Target, Cys-tRNA(Pro)/Cys-tRNA(Cys) deacylase: MSRTTVATLALAKAGIAFSACPYDYDPDAPRIGLQAAEALGRSPDQVFKTLMAEVDGKPVCVVVPSDREVSMKKLAAAFGGKSAQMMKPADAERLTGFKVGGISPFGQRRTVPTAMDETAELFEELLINGGQRGLLVGLKPADAVRAAQMRLVDLVA

Starting design, a 66-residue minibinder: SEGLTPYERSLDAAYKEILNYILRKMAATDDPEILRKYARMGYMYLNKLKSPKLKAFMEKEIEKLL

In silico complex, binder last:
Amino acid sequence: MSRTTVATLALAKAGIAFSACPYDYDPDAPRIGLQAAEALGRSPDQVFKTLMAEVDGKPVCVVVPSDREVSMKKLAAAFGGKSAQMMKPADAERLTGFKVGGISPFGQRRTVPTAMDETAELFEELLINGGQRGLLVGLKPADAVRAAQMRLVDLVA
Amino acid sequence: SEGLTPYERSLDAAYKEILNYILRKMAATDDPEILRKYARMGYMYLNKLKSPKLKAFMEKEIEKLL
């Protein structure tokens, strides 16, 4: 499997240390959002999923533990908005340049405001989507924050 | 016996380490905002625990610091 993506190239260009964490992606897995953590033998709360949403119609990127759901109320508040909703898959792919299941906060086609759940600070290393299905990147929380100019807030339901 | 699988036991062990870190942060702070943040995280991890005995023990430890 290729370990080079637009996301890994963006991290490398920024001088950010990361490790490539490939895993066997199964599109038929009963818990698609949790399969990476199980495949890599990692805690689900250390493996973060990347989702695209809108706050008052404006796109945002949301990074939360793979075993949690995003609170739309908290997400709206995080960006000073009134309402939030998840972006339709086709719109997310068009906006970011990635395929759903592999969307990364790093190297998106268009830069959008990004928030990450505050539990990220509990770990020395996070696993975050690496820009293709079956690839995560492992990096320090502070480096992830710097790479995508993330804000850390309480985002989970 | 609590009937946990090997995977469930390994997750509880990892969550216990995180909860111990959270307890240390709660014990070390005089800032009520930081205390509330770590307490919120602590209850999140309590809810992840599968062992009822570990859950009850850790809940008491969090409550001692509130």

The target site combined a hydrophobic patch, Leu122 and Phe123, with the acidic residues Asp45, Asp67, Asp117, Glu118, Glu121 and Asp154. Target loops also contributed Arg42, Ser43, Pro44 and Arg68. The binder met this surface with helices 1 and 2, and every swap was made in the binder. All structures and binding effects here were computed, and would need testing at the bench.

## Mutant 1: Tyr21 to Phe

Tyr21, on helix 1, rested against target Leu122. Removing its hydroxyl was predicted to be harmless but no help, so the starting design remained the current lead. Phe21 kept the contact, and binder Ile18 also reached that leucine. The hydroxyl appeared dispensable.

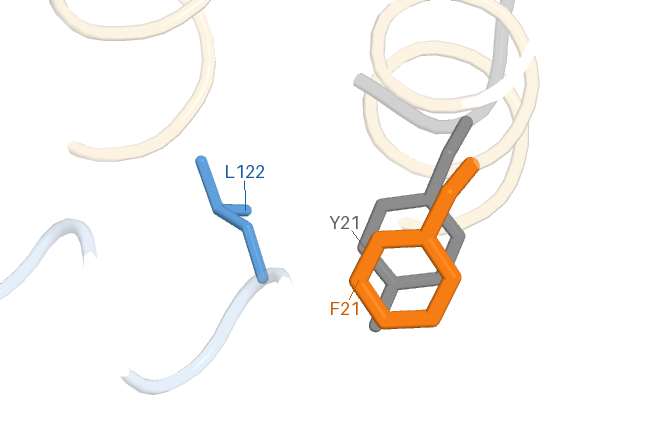
Tyr21 to Phe beside target Leu122, with the old side chain gray, the new one orange and the target residue blue. Dashes in these pictures mark polar contacts in a single prediction; the text follows the consensus of the predictions, so the two can differ.

## Mutant 2: Ser10 to Phe and Met44 to Arg

Ser10, on helix 1, had no steady partner, while Met44, on helix 2, lay against target Arg68 and Thr119. The modelled interface improved greatly, and this mutant became the current lead.

Phe10 leaned on target Arg42, and binder Leu11, Tyr15 and Ile18 gained contacts along helix 1. Arg44 formed salt bridges with target Asp117 and Asp154 and met Val156, despite sitting near the positive Arg68. Added packing and charge pairing could both have helped, but the swaps were not tested separately.

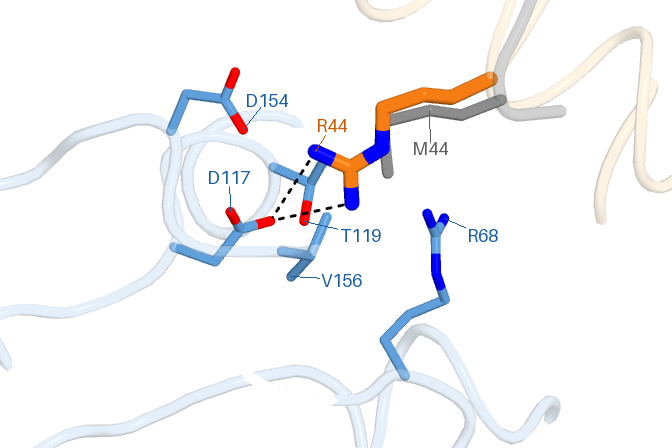
Met44 to Arg among target Arg68, Asp117, Thr119, Asp154 and Val156.

## Mutant 3: Phe10 to Glu and Tyr45 to Arg

Phe10 contacted target Arg42, and Tyr45, on helix 2, lay against target Asp45 and Leu122, hydrogen-bonding to the aspartate. Together the swaps gave a predicted loss and were dropped.

The binder shifted, with Arg45 pairing with target Glu118 and Asp154 and Glu10 only grazing target Arg31. Binder Ile18 left target Phe123. The new arginine may have drawn the binder toward a different acidic patch, though either swap could have been responsible.

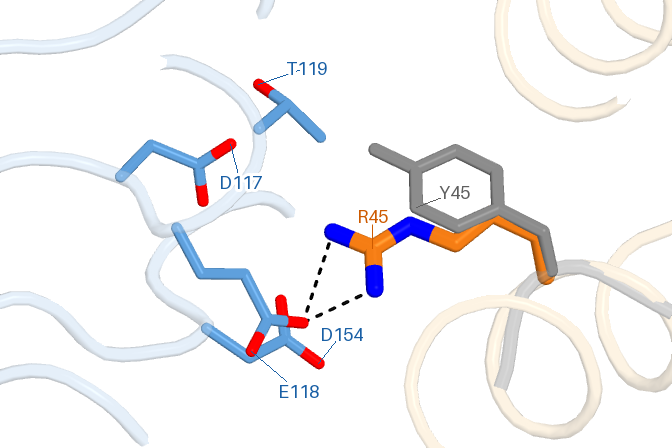
Tyr45 to Arg near target Asp117, Glu118, Thr119 and Asp154, with the old binder laid onto the new pose.

## Mutant 4: Tyr7 to Asp

Tyr7, early in helix 1, only brushed target Glu38 and Pro44. Predicted affinity decreased, and the current lead stood. Asp7 found no stable partner, and binder Phe10 lost target Arg42. A negative charge near the target glutamate may have unsettled this end of the helix.

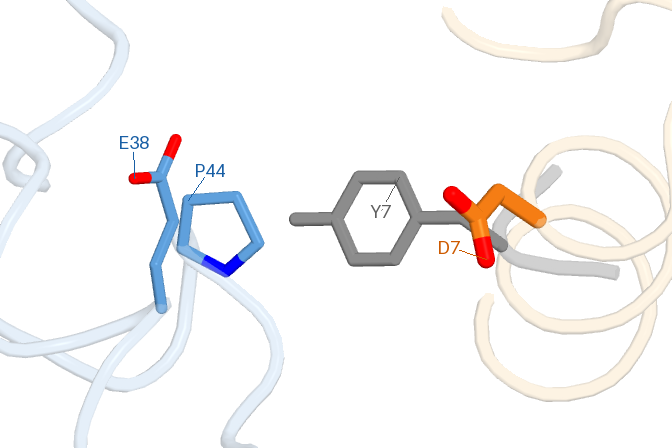
Tyr7 to Asp near target Glu38 and Pro44.

## Mutant 5: Tyr15 to Trp and Lys48 to His

Tyr15, on helix 1, sat against target Asp45, and Lys48, on helix 2, formed a salt bridge with target Asp67 close to Arg68. By the model, this mutant was far less likely to bind, and it was set aside.

Both new side chains made only glancing contacts, and binder Phe10 and Leu11 lost target Arg42 and Ser43. Histidine, being mostly neutral, probably replaced lysine poorly, and tryptophan may have been too bulky, but their effects could not be separated.

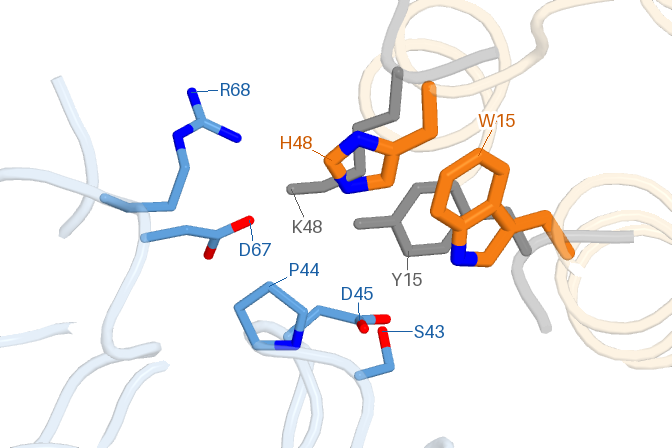
Lys48 to His and Tyr15 to Trp with target Ser43, Pro44, Asp45, Asp67 and Arg68.

## Mutant 6: Arg40 to Asn

Arg40, on helix 2, made salt bridges to target Glu118 and Asp154. The swap was predicted to be harmful and was not kept. Asn40 held no lasting contact, presumably lacking both the reach and the charge to engage those carboxylates.

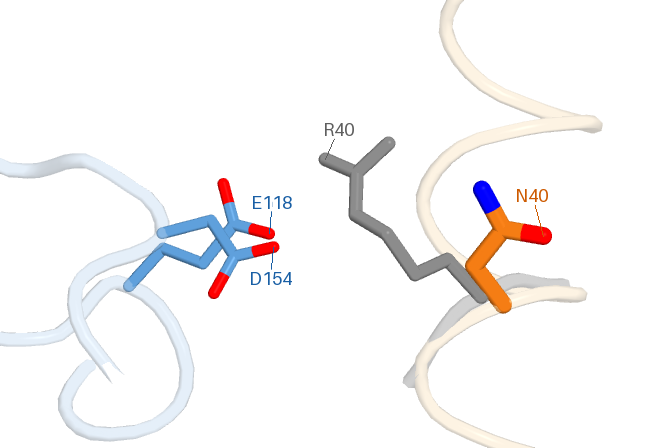
Arg40 to Asn with target Glu118 and Asp154.

## Mutant 7: Ile22 to Met

Ile22, on helix 1, nestled against target Leu122. The predicted loss was large, so isoleucine stayed. The mutant could not be placed reliably on the target, leaving no contacts to interpret. Flexible methionine may have been a poor substitute for a compact, branched shape.

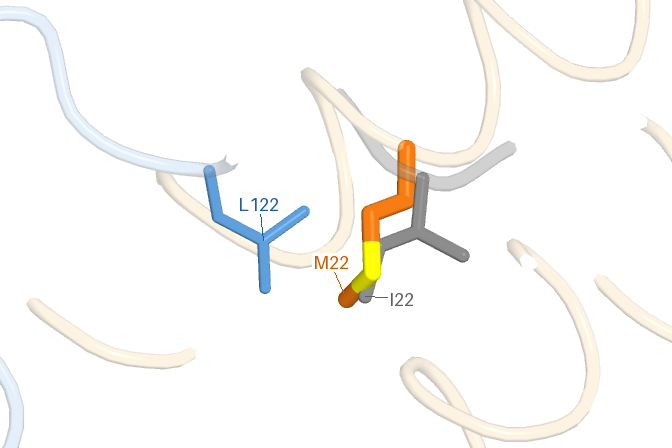
Ile22 to Met beside target Leu122.

## Mutant 8: Arg44 to Gln

Arg44 paired with target Asp117 and Asp154 and touched Val156. With glutamine, the modelled interface deteriorated, and arginine was retained. Gln44 hydrogen-bonded to target Arg68 instead. The salt bridges seemed to be worth more than relief from the neighbouring positive charge.

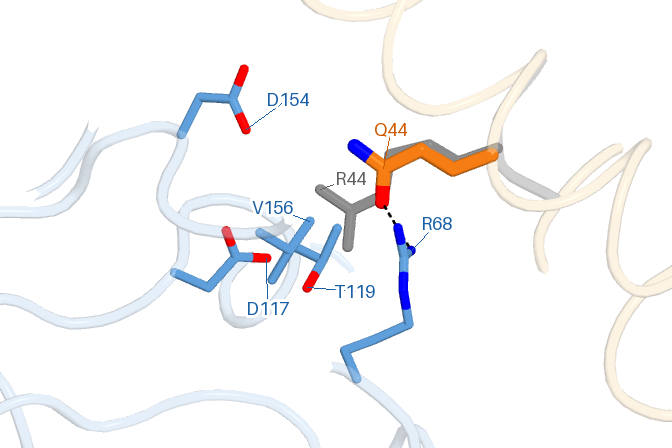
Arg44 to Gln among target Arg68, Asp117, Thr119, Asp154 and Val156.

## Mutant 9: Tyr45 to Val

Binder Tyr45 spanned target Asp45 and Leu122, with a hydrogen bond to the former. Predicted affinity decreased sharply, and the swap was discarded. No dependable binding arrangement emerged. Valine was probably too short to cover the same surface, and it offered no polar group.

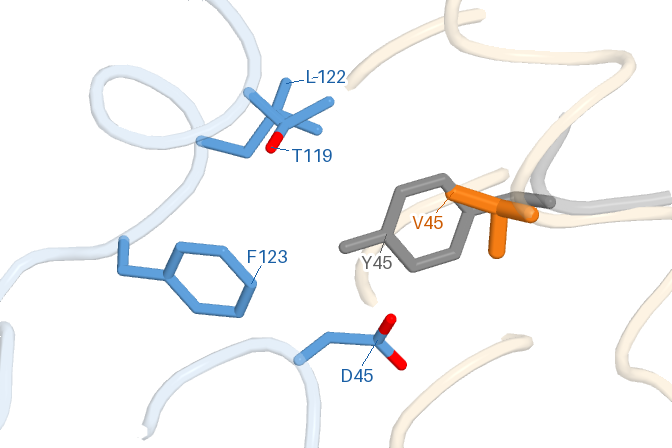
Tyr45 to Val with target Asp45, Thr119, Leu122 and Phe123.

## Mutant 10: Ile22 to Val

This swap took one carbon from Ile22, which contacted target Leu122. It was predicted to be very harmful, leaving the current lead unchanged. As with methionine, the binder's placement was uncertain, which suggested that this position needed isoleucine's particular size and shape as well as its hydrophobicity.

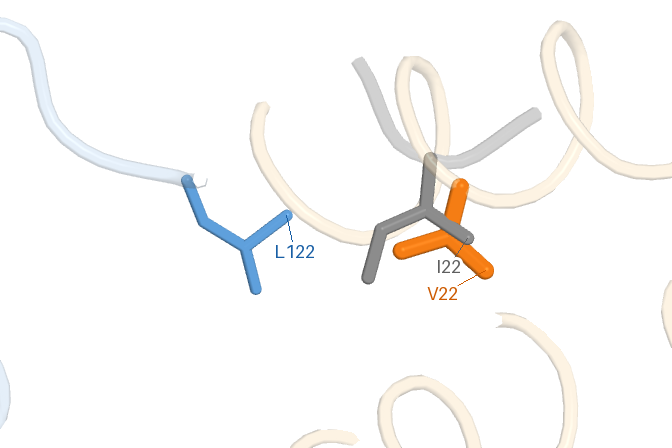
Ile22 to Val beside target Leu122.

## Mutant 11: Ile22 to Val and Arg44 to Ile

Ile22 touched target Leu122, while Arg44 engaged target Asp117, Asp154 and Val156. The pair produced a large predicted loss and was not carried forward.

Val22 scarcely reached the leucine, and Ile44 skimmed target Arg68 and Thr119 without salt bridges. Contacts gained by binder Tyr15, Tyr38 and Lys48 evidently did not compensate. Val22 had already fared badly alone, so the share due to Ile44 was unclear.

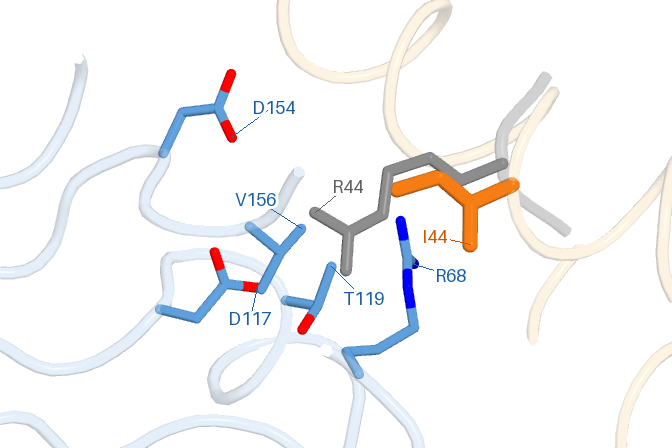
Arg44 to Ile among target Arg68, Asp117, Thr119, Asp154 and Val156.

## Mutant 12: Tyr21 to Val

The ring of Tyr21 lay on target Leu122. With valine in its place, predicted affinity increased, making this the current lead.

Val21 touched the leucine only lightly, and binder Tyr45 lost contact with it. However, binder Lys25 now reached target Leu122, and binder Tyr38 met target Glu121. Since phenylalanine had changed little, removing the ring may have let neighbouring side chains settle closer.

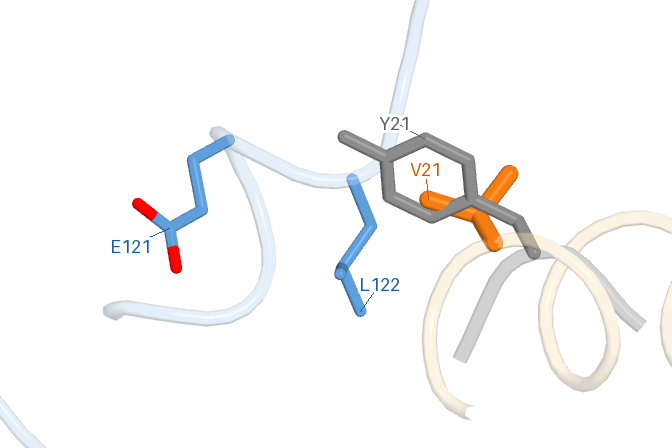
Tyr21 to Val near target Glu121 and Leu122.

## Mutant 13: Lys37 to Arg

Lys37, on helix 2, formed a salt bridge with target Glu121. The modelled interface deteriorated markedly, and lysine was kept.

Arg37 paired with both target Glu118 and Glu121, while binder Leu11 lost target Ser43 and binder Tyr45 lost its hydrogen bond. The larger charged group may have nudged the binder out of position, but the contacts did not explain so large a drop.

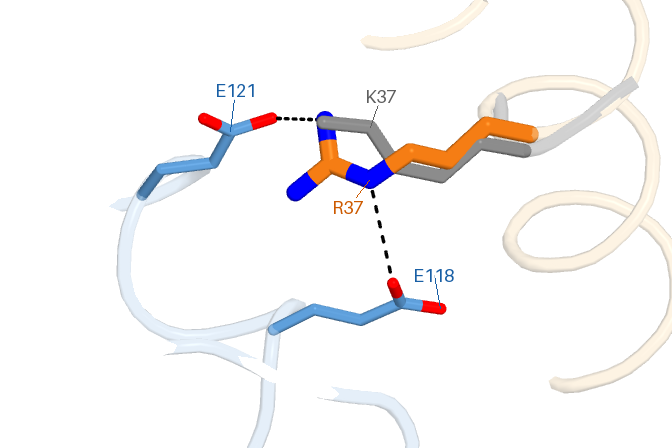
Lys37 to Arg with target Glu118 and Glu121.

## Mutant 14: Tyr45 to Phe

In the current lead, Tyr45 touched and hydrogen-bonded to target Asp45. Without its hydroxyl, the binder was much less likely to bind, by the model, and the swap was dropped.

Phe45 lost the hydrogen bond but packed more widely, against target Asp45, Thr119, Leu122 and Phe123. Together with the valine result, this suggested that a ring with a polar tip suited the boundary between acidic and hydrophobic surfaces.

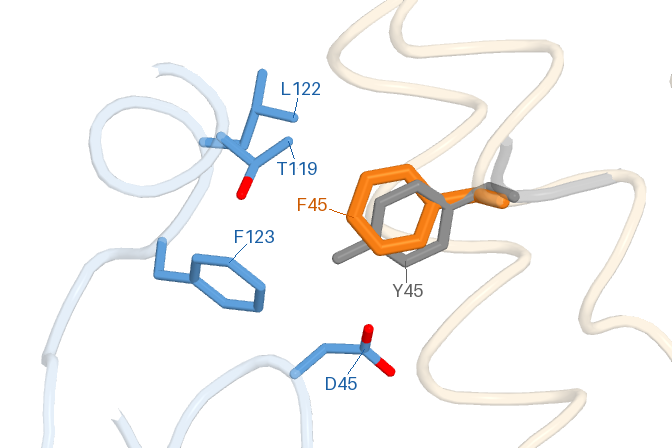
Tyr45 to Phe with target Asp45, Thr119, Leu122 and Phe123.

## Mutant 15: Lys37 to Gln

Here a neutral amide replaced Lys37, the partner of target Glu121. A large predicted loss followed, and the current lead held. Gln37 made only faint contact with target Glu118 and Glu121, and binder Leu11 and Tyr45 lost the same contacts as with Arg37. Lysine's charge and shape both seemed to matter.

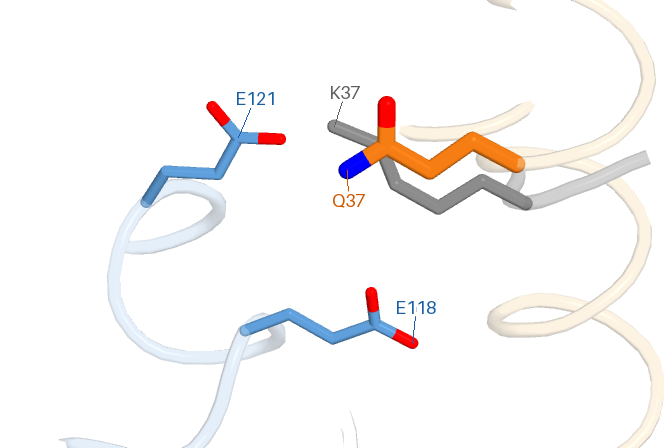
Lys37 to Gln with target Glu118 and Glu121.

## Mutant 16: Lys37 to Asn and Lys48 to Gln

Lys37 and Lys48 formed salt bridges with target Glu121 and Asp67, respectively. Predicted affinity decreased steeply, so both lysines stayed.

Asn37 had no consistent partner, while Gln48 hydrogen-bonded to target Asp67 and leaned on Arg68. Losing charge pairs along helix 2 was the likely cause, though neither swap was tested alone.

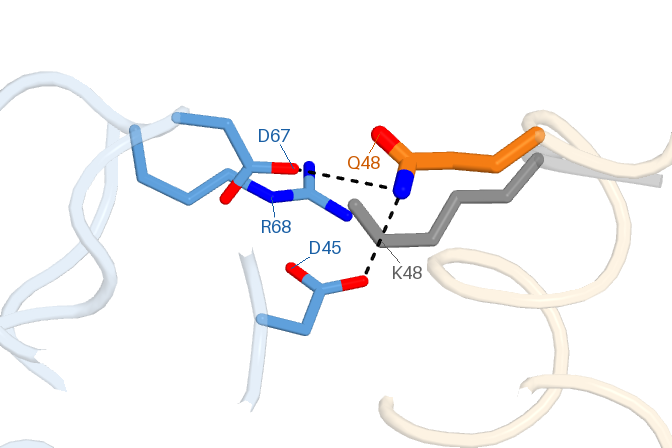
Lys48 to Gln near target Asp45, Asp67 and Arg68.

## Mutant 17: Arg44 to Pro

Arg44 now paired with target Asp117 and rested on Val156. Proline was predicted to be strongly harmful and was rejected. Pro44 contacted only target Arg68, and binder Leu11, Tyr15 and Ile18 lost packing contacts. Besides removing the salt bridge, proline probably distorted helix 2, since it cannot donate a backbone hydrogen bond.

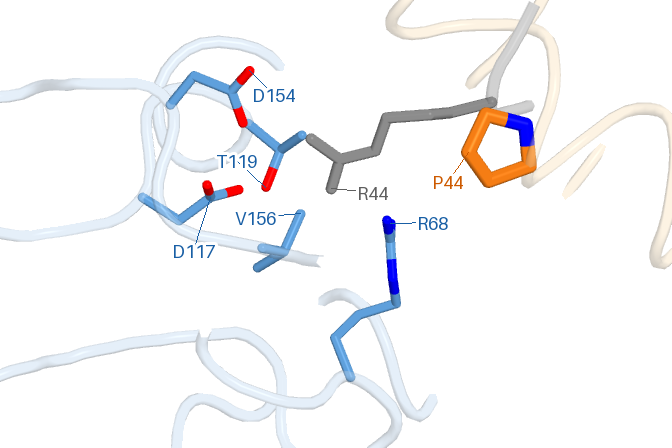
Arg44 to Pro among target Arg68, Asp117, Thr119, Asp154 and Val156.

## Mutant 18: Tyr15 to Arg

Tyr15 lay against target Asp45. The swap gave a predicted gain and was carried into the current lead.

Arg15 kept that packing and added salt bridges to target Asp45 and Asp67. Binder Phe10, Leu11 and Ile18 gained contacts with target Ser43, Pro44 and Asp45, respectively. A long, positive side chain between acidic loops apparently outweighed the contacts given up, including the hydrogen bond from binder Tyr45.

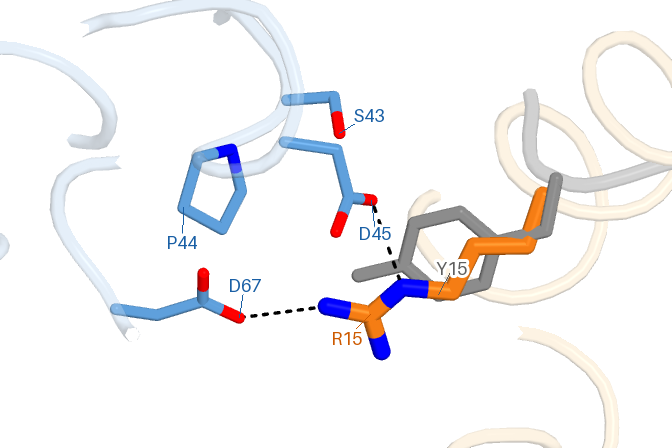
Tyr15 to Arg with target Ser43, Pro44, Asp45 and Asp67.

## Mutant 19: Ile18 to Tyr

Ile18, on helix 1, touched target Asp45 and Phe123. The modelled interface deteriorated, and the swap was not adopted. Tyr18 kept those contacts and hydrogen-bonded to target Ser43, but binder Val21 and Lys25 came away from target Leu122. The larger ring may have propped the helix off the hydrophobic patch.

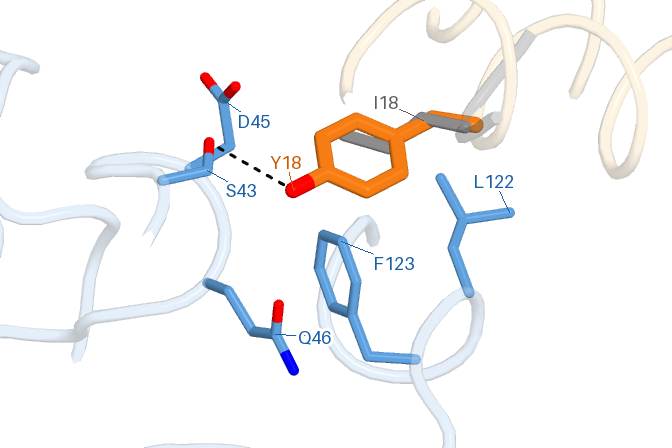
Ile18 to Tyr among target Ser43, Asp45, Gln46, Leu122 and Phe123.

## The best design and what the predictions favored

The best design carried Ser10 to Phe, Tyr15 to Arg, Tyr21 to Val and Met44 to Arg. Its interface was modelled with confidence, and it was predicted to be far more likely to bind than the start.

Final sequence: SEGLTPYERFLDAARKEILNVILRKMAATDDPEILRKYARMGYRYLNKLKSPKLKAFMEKEIEKLL

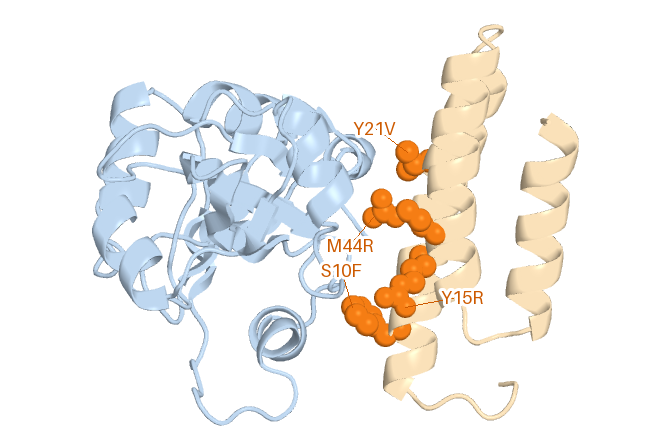
The whole final complex, with the target pale blue, the binder pale orange and side chains that differ from the start as orange spheres.

The predictions favored positive side chains facing the target's acids. Binder Arg15 and Lys48 paired with target Asp45 and Asp67, Lys37 with target Glu121, Arg40 with target Glu118 and Asp154, and Arg44 with target Asp117. Charge alone was not enough at binder position 37, where lysine was much preferred to arginine.

Against target Leu122 and Phe123, the model preferred compact, branched binder residues: isoleucine at 18 and 22, and valine at 21. Tyrosine did best at binder position 45, although its hydrogen bond was absent from the final design and could not be the whole explanation. Binder Met41 and Tyr38 added packing around target Leu122, and binder Phe10 and Leu11 covered the target loop from Arg42 to Pro44, but none of these was varied alone.

The predictions argued against neutralizing the binder's salt bridges, placing an acid at position 7, putting a bulky ring at 18 or introducing proline at 44. They also called for care with conservative swaps, since losing one carbon from Ile22 or the hydroxyl from Tyr45 was enough for a large predicted loss.